# A Helical Minibinder Against a Bacterial Histidine Kinase-Like Protein

The surface that the binder covers on this bacterial signal transduction histidine kinase-like protein runs from one helix, across a strand and a loop, to a second helix. Nonpolar side chains line its middle, and charged ones lie toward its edges. The binder, 74 residues long, meets it with two helices.

Target: METCPWVVNPHHAAARSRRPRILAADDDPDMRHILLAWLSPRHEIHVLADGEALLDAATEELPDLAIVDVHMPGADGWRVLSELRLRAGPRRMRVLILSGSVDDLEFLAHEDSGADGFLMKPVTRETLLRHVDSLLS

Starting binder: MSKKEKREELKRLMKEARKIFREQKKKLERLIKKAGKSKGGSGKKRRFYSKILENVKEQEEEYLKDMKEAIKKV

In silico complex, binder last:
């Protein structure tokens, strides 16, 4: 029994013990493993191989943060982002773009993409966690 | 994998990352110059690319620091 029943903080009770929910999509299995390993200690994370699976999971329950690789087979990341934003409507959902190419980012400069943050690959654990924490705050 | 082989693999990965960061910075610098020359362009594009460039520089510093520490621990 690792829970501590005598230390019931009212502020923790208000938080409901619910971890922030993150959906991540990346077609690279090494990247998926890394995202799961780095984010799972403090978040409820689901890592998916393509954008259609991400959209299906978001339809089941909207995440607090979506981490999207803009180049995936099937539904490209830009369409995934547009669909996520539409489904979220006025609800607070943040979007972090991961990209392996600067060329992907020219689109963001010309469009109201709905992205709240962006990172270039390769990433470190500390950089990823810092941006995730900032977006979830 | 031997300590020597692991150290060499980490050094190889660090060399590859330096190349990636250099190419990203070079492309972003070109995009920033292009956005600065556009008379019809807003400062939004230039500021957007500049923010990404700063993020890449921070990522590079952190990545290389982590790799150097990992090499020491081998």
């Amino acid at each position: 029994m690792e829970t501590c029943p005598w230390v019931v903080n009212p502020h923790h009770a208000a938080a409901r013990s619910r971890r922030p929910r993150i959906l991540a999509a990346d077609d690279d299995p090494d990247m998926r493993h890394i995202l799961l390993a780095w984010l799972s200690p403090r978040h409820e994370i689901h890592v998916l191989a393509d954008g259609e699976a991400l959209l299906d999971a978001a339809t089941e329950e909207l995440p607090d943060l979506a981490i999207v690789d803009v180049h995936m087979p099937g539904a490209d990341g830009w369409r995934v982002l547009s669909e996520l934003r539409l489904r979220a409507g006025p609800r607070r959902m943040r979007v972090l773009i991961l990209s392996g190419s600067v060329d992907d980012l020219e689109f963001l400069a010309h469009e109201d993409s709905g992205a709240d943050g962006f990172l270039m690959k390769p990433v470190t654990r500390e950089t990823l966690l810092r941006h995730v924490d900032s977006l979830l705050s | 994998m031997s300590k020597k082989e692991k150290r060499e693999e980490l050094k190889r990965l660090m060399k590859e990352a330096r190349k990636i960061f250099r190419e990203q910075k070079k492309k972003l610098e070109r995009l920033i110059k292009k956005a600065g020359k556009s008379k019809g362009g807003s400062g939004k594009k230039r500021r957007f690319y500049s923010k990404i460039l700063e993020n890449v520089k921070e990522q590079e510093e952190e990545y290389l620091k982590d790799m150097k520490e990992a090499i020491k621990k081998v």

All structures and effects on binding here are computational predictions, not measurements. Each round is compared with the reference, the best design so far, and substitutions carry forward only when a variant becomes the reference. Residues cited with numbers above 100 belong to the target, and the rest to the binder.

## Round 1: Positions 27 and 28

The binder's first helix takes two substitutions, lysine 27 to valine and leucine 28 to methionine. Both original residues touch target Val102, and Lys27 forms a salt bridge with Asp103. In predicted binding, this is a large step backward from the reference. The variant cannot be placed reliably. Losing the lysine's charge may contribute, but the two effects cannot be separated.

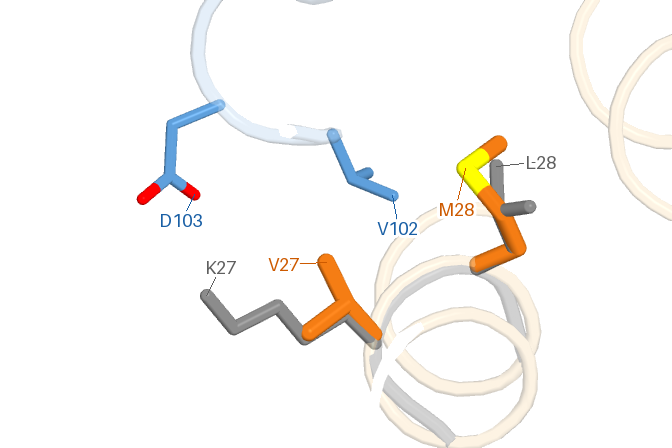
Lysine 27 to valine and leucine 28 to methionine, overlaid on the earlier pose near Val102 and Asp103, with old side chains gray, new ones orange and target residues blue. Only one of the repeated predictions is pictured each time, with dashes for its possible hydrogen bonds; a bond that most other predictions lack is treated as absent in the text.

## Round 2: Positions 49 and 62

The second helix changes tyrosine 49 to arginine and glutamate 62 to leucine. Tyr49 rests against target Glu106 and Ala109. Glu62, though near the like-charged Glu126, hydrogen-bonds to Thr127 and pairs with Arg130. Predicted binding deteriorates sharply. No dependable arrangement emerges, perhaps because aromatic packing and a polar anchor disappear together.

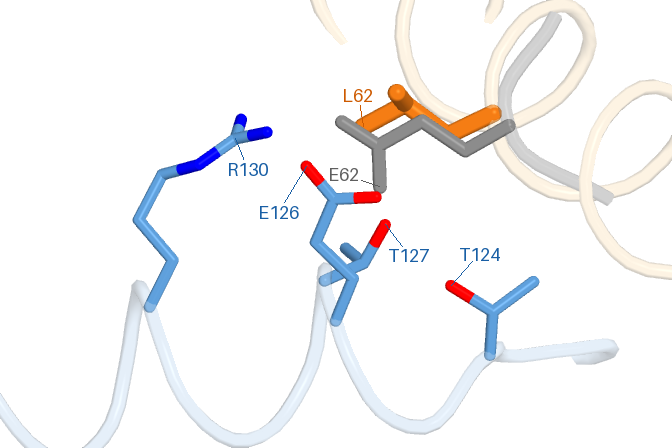
Glutamate 62 to leucine, beside target Thr124, Glu126, Thr127 and Arg130.

## Round 3: Positions 26 and 51

This round changes lysine 26 to arginine and lysine 51 to serine, one in each helix. Neither lysine touches the target consistently. Computed binding moves neither up nor down, and the reference stays. The replacements also lack lasting contacts, although binder Asn55 gains a hydrogen bond to the backbone of target Phe118.

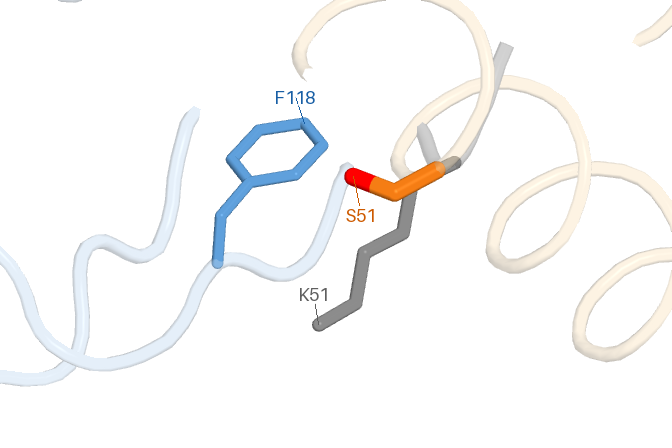
Lysine 51 to serine, with target Phe118.

## Round 4: Positions 27 and 30

The first helix changes lysine 27 to glutamate and arginine 30 to lysine. Lys27 meets target Val102 and Asp103, while Arg30 has no regular partner. The modelled association seems to deteriorate greatly. Its geometry is uncertain, but an acid facing Asp103 plausibly turns attraction into repulsion.

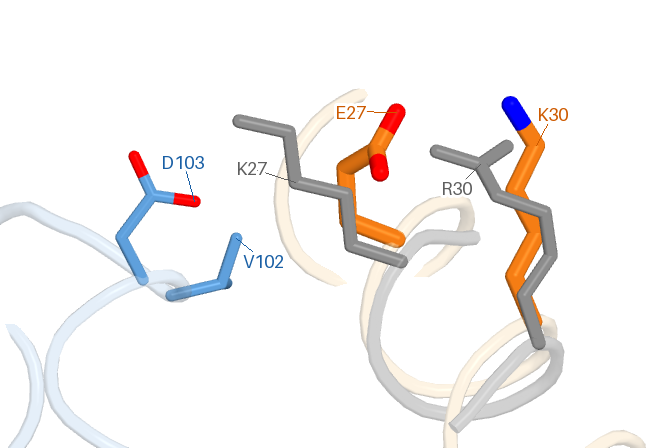
Lysine 27 to glutamate and arginine 30 to lysine, with target Val102 and Asp103.

## Round 5: Positions 59 and 62

The second helix changes glutamine 59 to phenylalanine and glutamate 62 to asparagine. Gln59 touches target Leu119 and hydrogen-bonds to the backbone of Met120 and Pro122; Glu62 engages Thr127 and Arg130. For predicted binding, this is a major setback. No trustworthy structure results, but phenylalanine cannot make those hydrogen bonds and asparagine cannot form a salt bridge, so both may contribute.

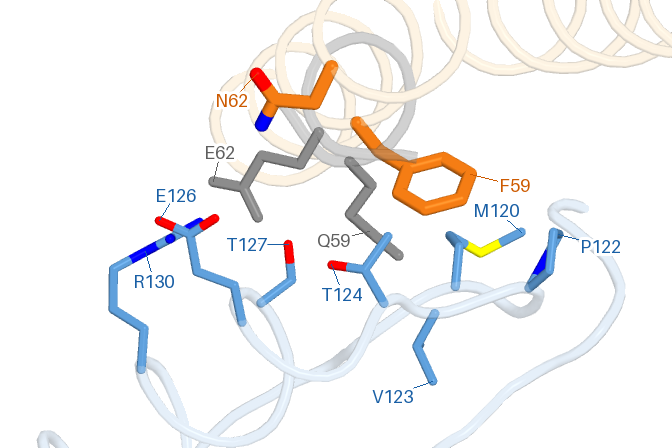
Glutamine 59 to phenylalanine and glutamate 62 to asparagine, with target Met120, Pro122, Thr127 and Arg130.

## Round 6: Positions 58 and 59

Two neighbors change, glutamate 58 to leucine and glutamine 59 to proline. Glu58 pairs with target Arg130, and Gln59 bonds to the target's backbone. Expected binding deteriorates severely, and the binder's placement is unresolved. Both polar groups are gone, and proline may also distort the second helix.

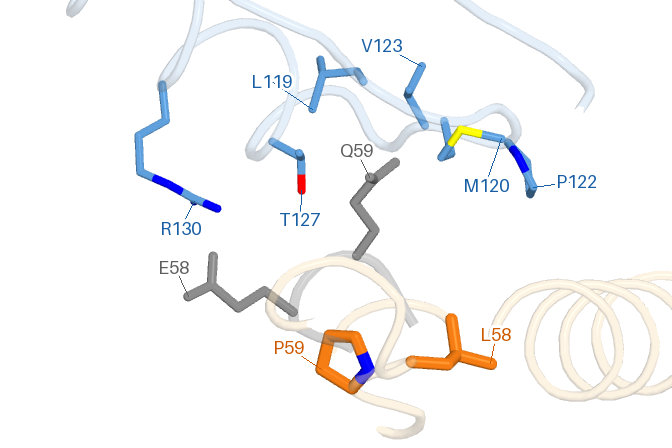
Glutamate 58 to leucine and glutamine 59 to proline, overlaid on the earlier pose near target Met120, Pro122 and Arg130.

## Round 7: Positions 13 and 17

The first helix changes leucine 13 to lysine and alanine 17 to threonine, at sites without persistent target contact. The direction of predicted binding is steeply upward, and this variant becomes the reference.

Thr17 only grazes target Pro122, and Lys13 has no regular partner. Elsewhere, binder Gln59 gains contact with Val123 and a hydrogen bond to the Thr124 backbone, and Glu62 also bonds to Thr124, while Lys45 and Tyr63 lose some packing. The benefit appears indirect, perhaps from better seating against the target's loop.

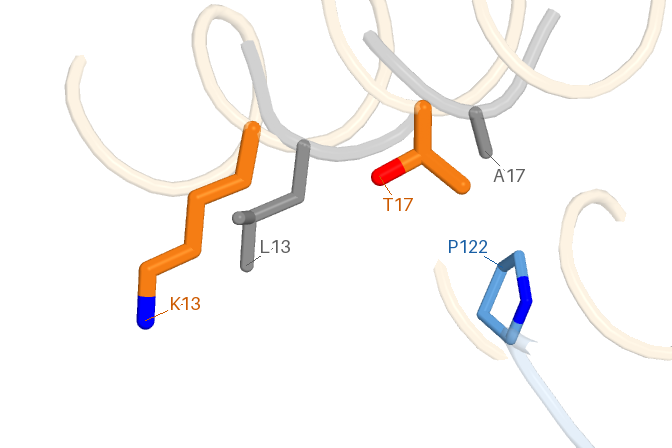
Leucine 13 to lysine and alanine 17 to threonine, with target Pro122.

## Round 8: Positions 17 and 63

The substitutions are threonine 17 to methionine and tyrosine 63 to serine. The outgoing residues brush target Pro122 and Thr124, respectively. The computed association seems to deteriorate. Met17 settles against Pro122 and Ser63 still brushes Thr124, but binder Phe48 loses target Phe118. The local contacts do not explain the decline.

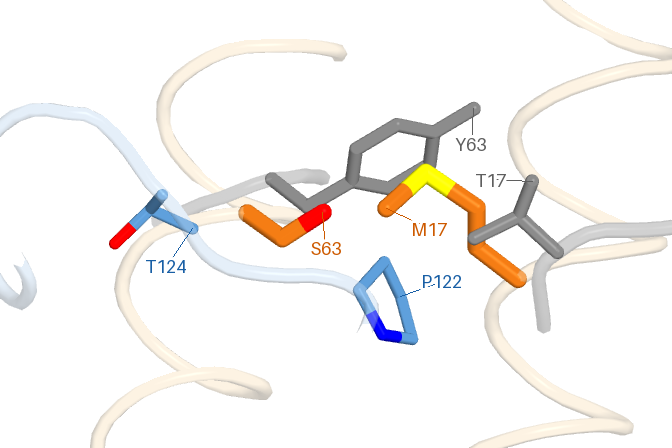
Threonine 17 to methionine and tyrosine 63 to serine, with target Pro122 and Thr124.

## Round 9: Positions 45 and 48

The second helix changes lysine 45 to glutamate and phenylalanine 48 to valine. Lys45 touches target Ala109, while Phe48 spans Leu105, Leu108, Ala109 and Phe118. In predicted binding, the pair falls far behind the reference.

Glu45 keeps Ala109 and hydrogen-bonds to His110, but Val48 reaches only Ala109. Binder Phe21 and Gln24 also lose their hold on the target's loop. Valine is probably too small to cover the nonpolar patch.

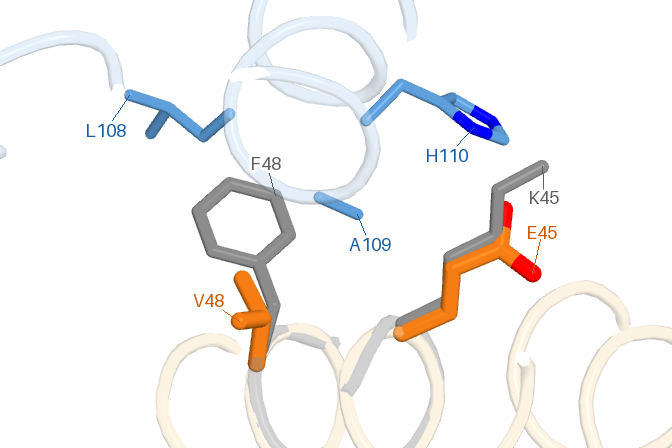
Lysine 45 to glutamate and phenylalanine 48 to valine near target Leu108, Ala109 and His110, with the old binder overlaid on the new pose.

## Round 10: Positions 45 and 52

The same helix changes lysine 45 to alanine and isoleucine 52 to threonine. Lys45 touches target Ala109, and Ile52 lies against Leu105 and Phe118. Predicted binding improves, and both substitutions enter the reference.

Ala45 meets His110 and Thr52 keeps Phe118, while binder Leu31 picks up Leu105 and Gln24 leaves Val102. Smaller side chains may let the helices settle differently, though neither substitution can be credited alone.

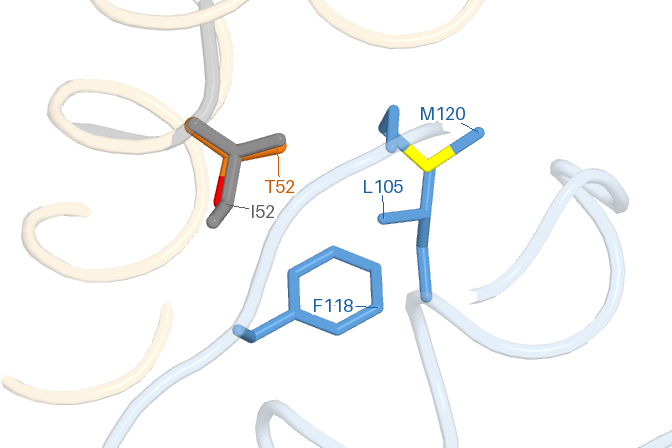
Isoleucine 52 to threonine, with target Leu105, Phe118 and Met120.

## Round 11: Positions 44 and 60

Two second-helix residues without sustained target contacts change, lysine 44 to arginine and glutamate 60 to aspartate. The trend in computed binding is flat, so neither is kept. Arg44 hydrogen-bonds to the backbone of target Glu111, while Asp60 stays unengaged. A peripheral bond may add little because water competes for it.

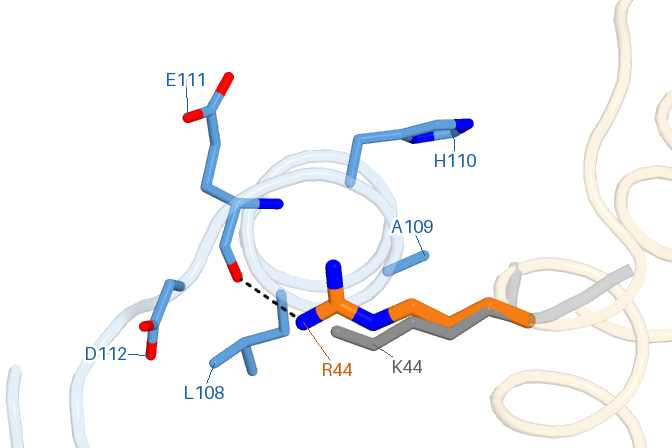
Lysine 44 to arginine, with target residues Leu108 through Asp112.

## Round 12: Positions 31 and 45

This round changes leucine 31 to isoleucine and alanine 45 back to lysine. Leu31 covers target Leu105 and Glu106, and Ala45 touches His110. The modelled association seems to weaken.

Ile31 merely skims Val102, and binder Leu28 also loses Leu105. Lys45 pairs with Glu106 as binder Lys34 gives up that partner, and Lys27 bridges to Asp103. The new salt bridges apparently fail to repay the lost contacts.

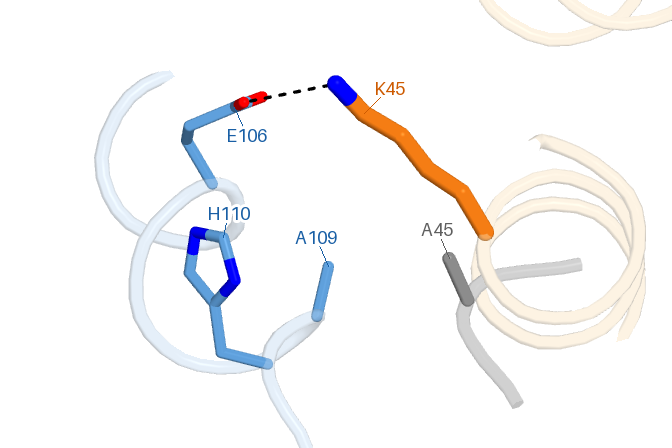
Alanine 45 to lysine, with target Glu106, Ala109 and His110.

## Round 13: Positions 59 and 62

The substitutions are glutamine 59 to leucine and glutamate 62 to lysine. Gln59 bonds to the backbone of target Met120 and Pro122; Glu62 bonds to Thr124 and Thr127 and pairs with Arg130. For predicted binding, this is a large step backward. Leu59 simply touches Met120, and Lys62 touches Thr124. The lost polar network is the likely cause, perhaps compounded by positive charge near Arg130.

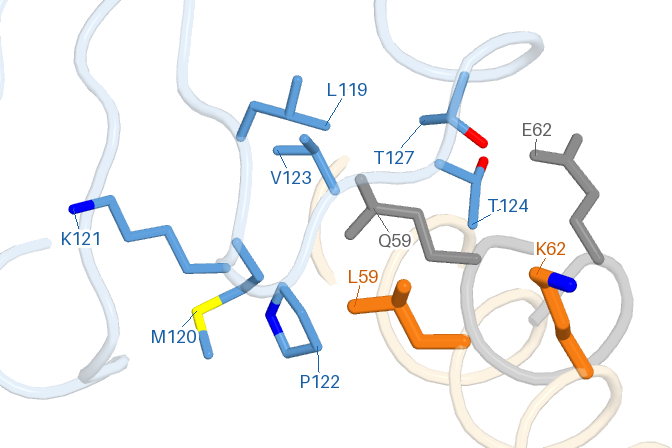
Glutamine 59 to leucine and glutamate 62 to lysine, with target Met120, Pro122, Thr124 and Thr127.

## Round 14: Positions 58 and 62

Both binder partners of target Arg130 change, glutamate 58 to glutamine and glutamate 62 to glutamine. Computed binding deteriorates greatly. Gln58 hydrogen-bonds to Arg130, but Gln62 only rests against Thr124, and binder Asn55 loses Leu119 and His131. Since glutamine nearly matches glutamate in size, the result suggests that negative charge matters at one or both sites.

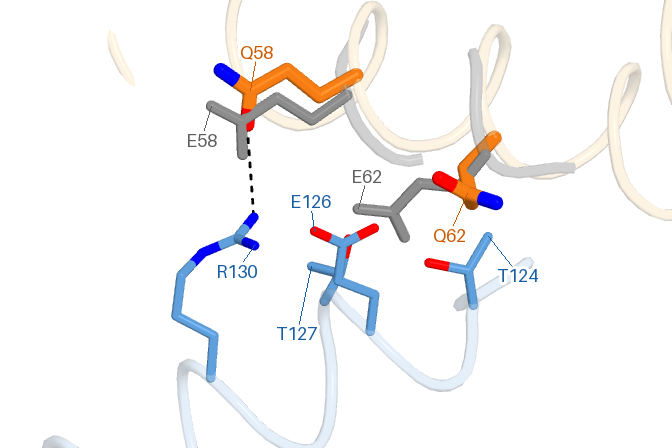
Glutamates 58 and 62 to glutamine, with target Thr124, Glu126, Thr127 and Arg130.

## Round 15: Positions 21 and 63

This round changes phenylalanine 21 to isoleucine and tyrosine 63 to leucine. Phe21, in the first helix, lies against target Pro122, while Tyr63 grazes Thr124. The predicted direction of binding is downward. Ile21 has no lasting contact, although Leu63 now meets Pro122 and Thr124. Aromatic rings pack well against proline, and leucine may be an incomplete replacement.

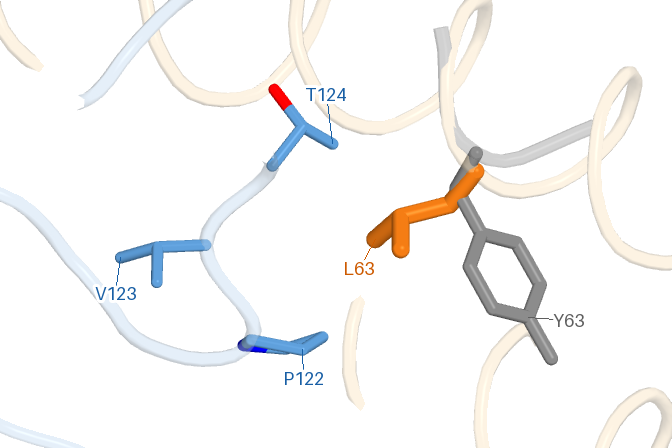
Tyrosine 63 to leucine, with target Pro122, Val123 and Thr124.

## Round 16: Positions 27 and 63

Here lysine 27 to leucine accompanies tyrosine 63 to leucine. In this reference, Lys27 touches target Val102 without a steady salt bridge, and Tyr63 grazes Thr124. The modelled association seems to deteriorate sharply. Leu27 keeps Val102 and Leu63 reaches Pro122, while binder Leu31 loses Glu106. These contacts hardly explain so large a decline, but lysine may offer longer-range attraction to the target's nearby acids.

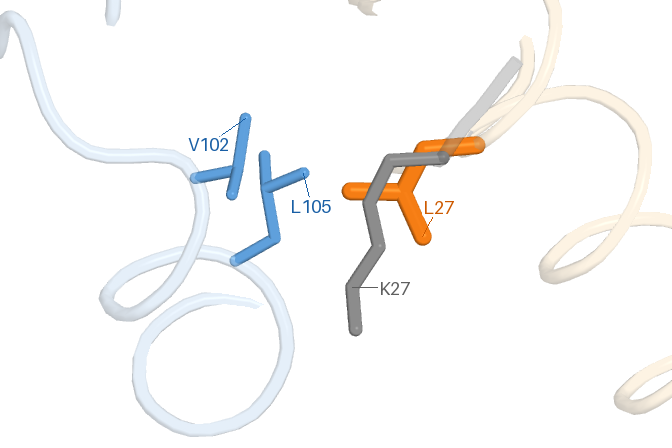
Lysine 27 to leucine, with target Val102 and Leu105.

## Round 17: Positions 27 and 59

The substitutions are lysine 27 to tyrosine and glutamine 59 to histidine. Lys27 touches target Val102, and Gln59 bonds to the backbone of Met120 and Pro122. In expected binding, this is a major loss against the reference. Tyr27 adds packing with Leu105, while His59 keeps the Met120 bond but loses that to Pro122. Histidine probably mimics glutamine imperfectly, and the missing lysine may also count.

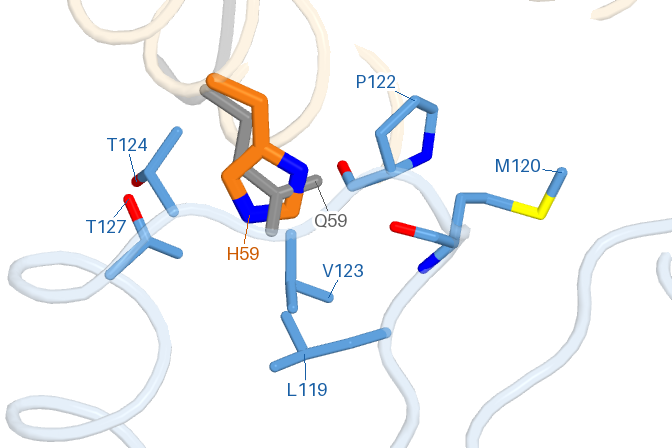
Glutamine 59 to histidine, with target Met120, Pro122, Val123 and Thr127.

## Round 18: Positions 24 and 58

This round changes glutamine 24 to valine and glutamate 58 to aspartate. Gln24 touches target Met120 and bonds to the Lys121 backbone, while Glu58 pairs with Arg130. Predicted binding deteriorates severely.

The binder shifts, and its Phe21 leaves Pro122. Val24 meets Val102, Leu105 and Met120 but loses the hydrogen bond, and Asp58 scarcely reaches Arg130. Added nonpolar contact seems unable to replace polar groups of suitable length.

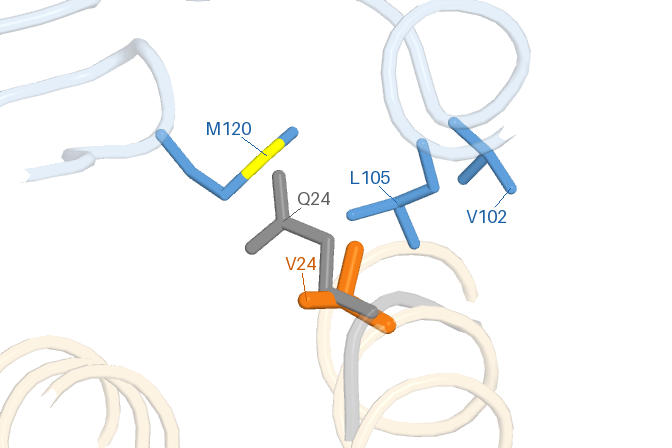
Glutamine 24 to valine near target Val102, Leu105 and Met120, with the old binder overlaid on the new pose.

## What the target wants from a binder

The best design comes from round 10 and is predicted to bind far better than the start. It carries leucine 13 to lysine, alanine 17 to threonine, lysine 45 to alanine and isoleucine 52 to threonine.

Final binder: MSKKEKREELKRKMKETRKIFREQKKKLERLIKKAGKSKGGSGKARRFYSKTLENVKEQEEEYLKDMKEAIKKV

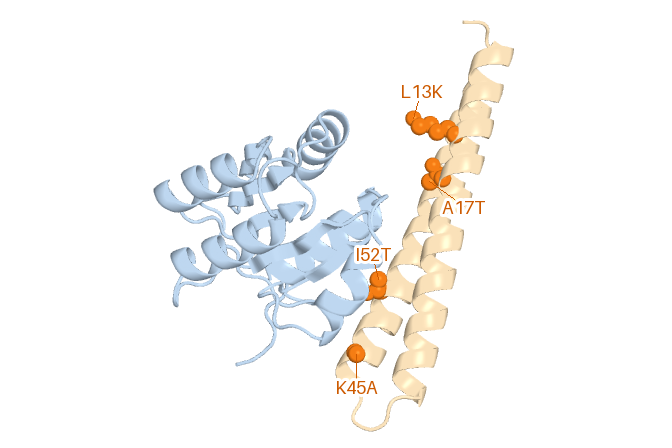
The whole final complex, with the target pale blue, the binder pale orange and side chains that differ from the start as orange spheres.

Because substitutions come in pairs, preferences at single positions are inferences. The predictions favor glutamines at binder positions 24 and 59, bonding to the target backbone from Met120 to Pro122. They favor glutamates at 58 and 62, reaching Arg130 and, from 62, Thr124 and Thr127.

Around these anchors, they favor Phe21 against target Pro122, Phe48 over Leu108, Ala109 and Phe118, and Leu28, Leu31 and Tyr49 around Leu105. Lysine is preferred at 27, small side chains together at 45 and 52, and Lys13 with Thr17 at the margin.

The predictions disfavor neutralizing or shortening the anchoring acids, shrinking the phenylalanines, and trading the glutamines' hydrogen bonds to the target backbone for nonpolar packing.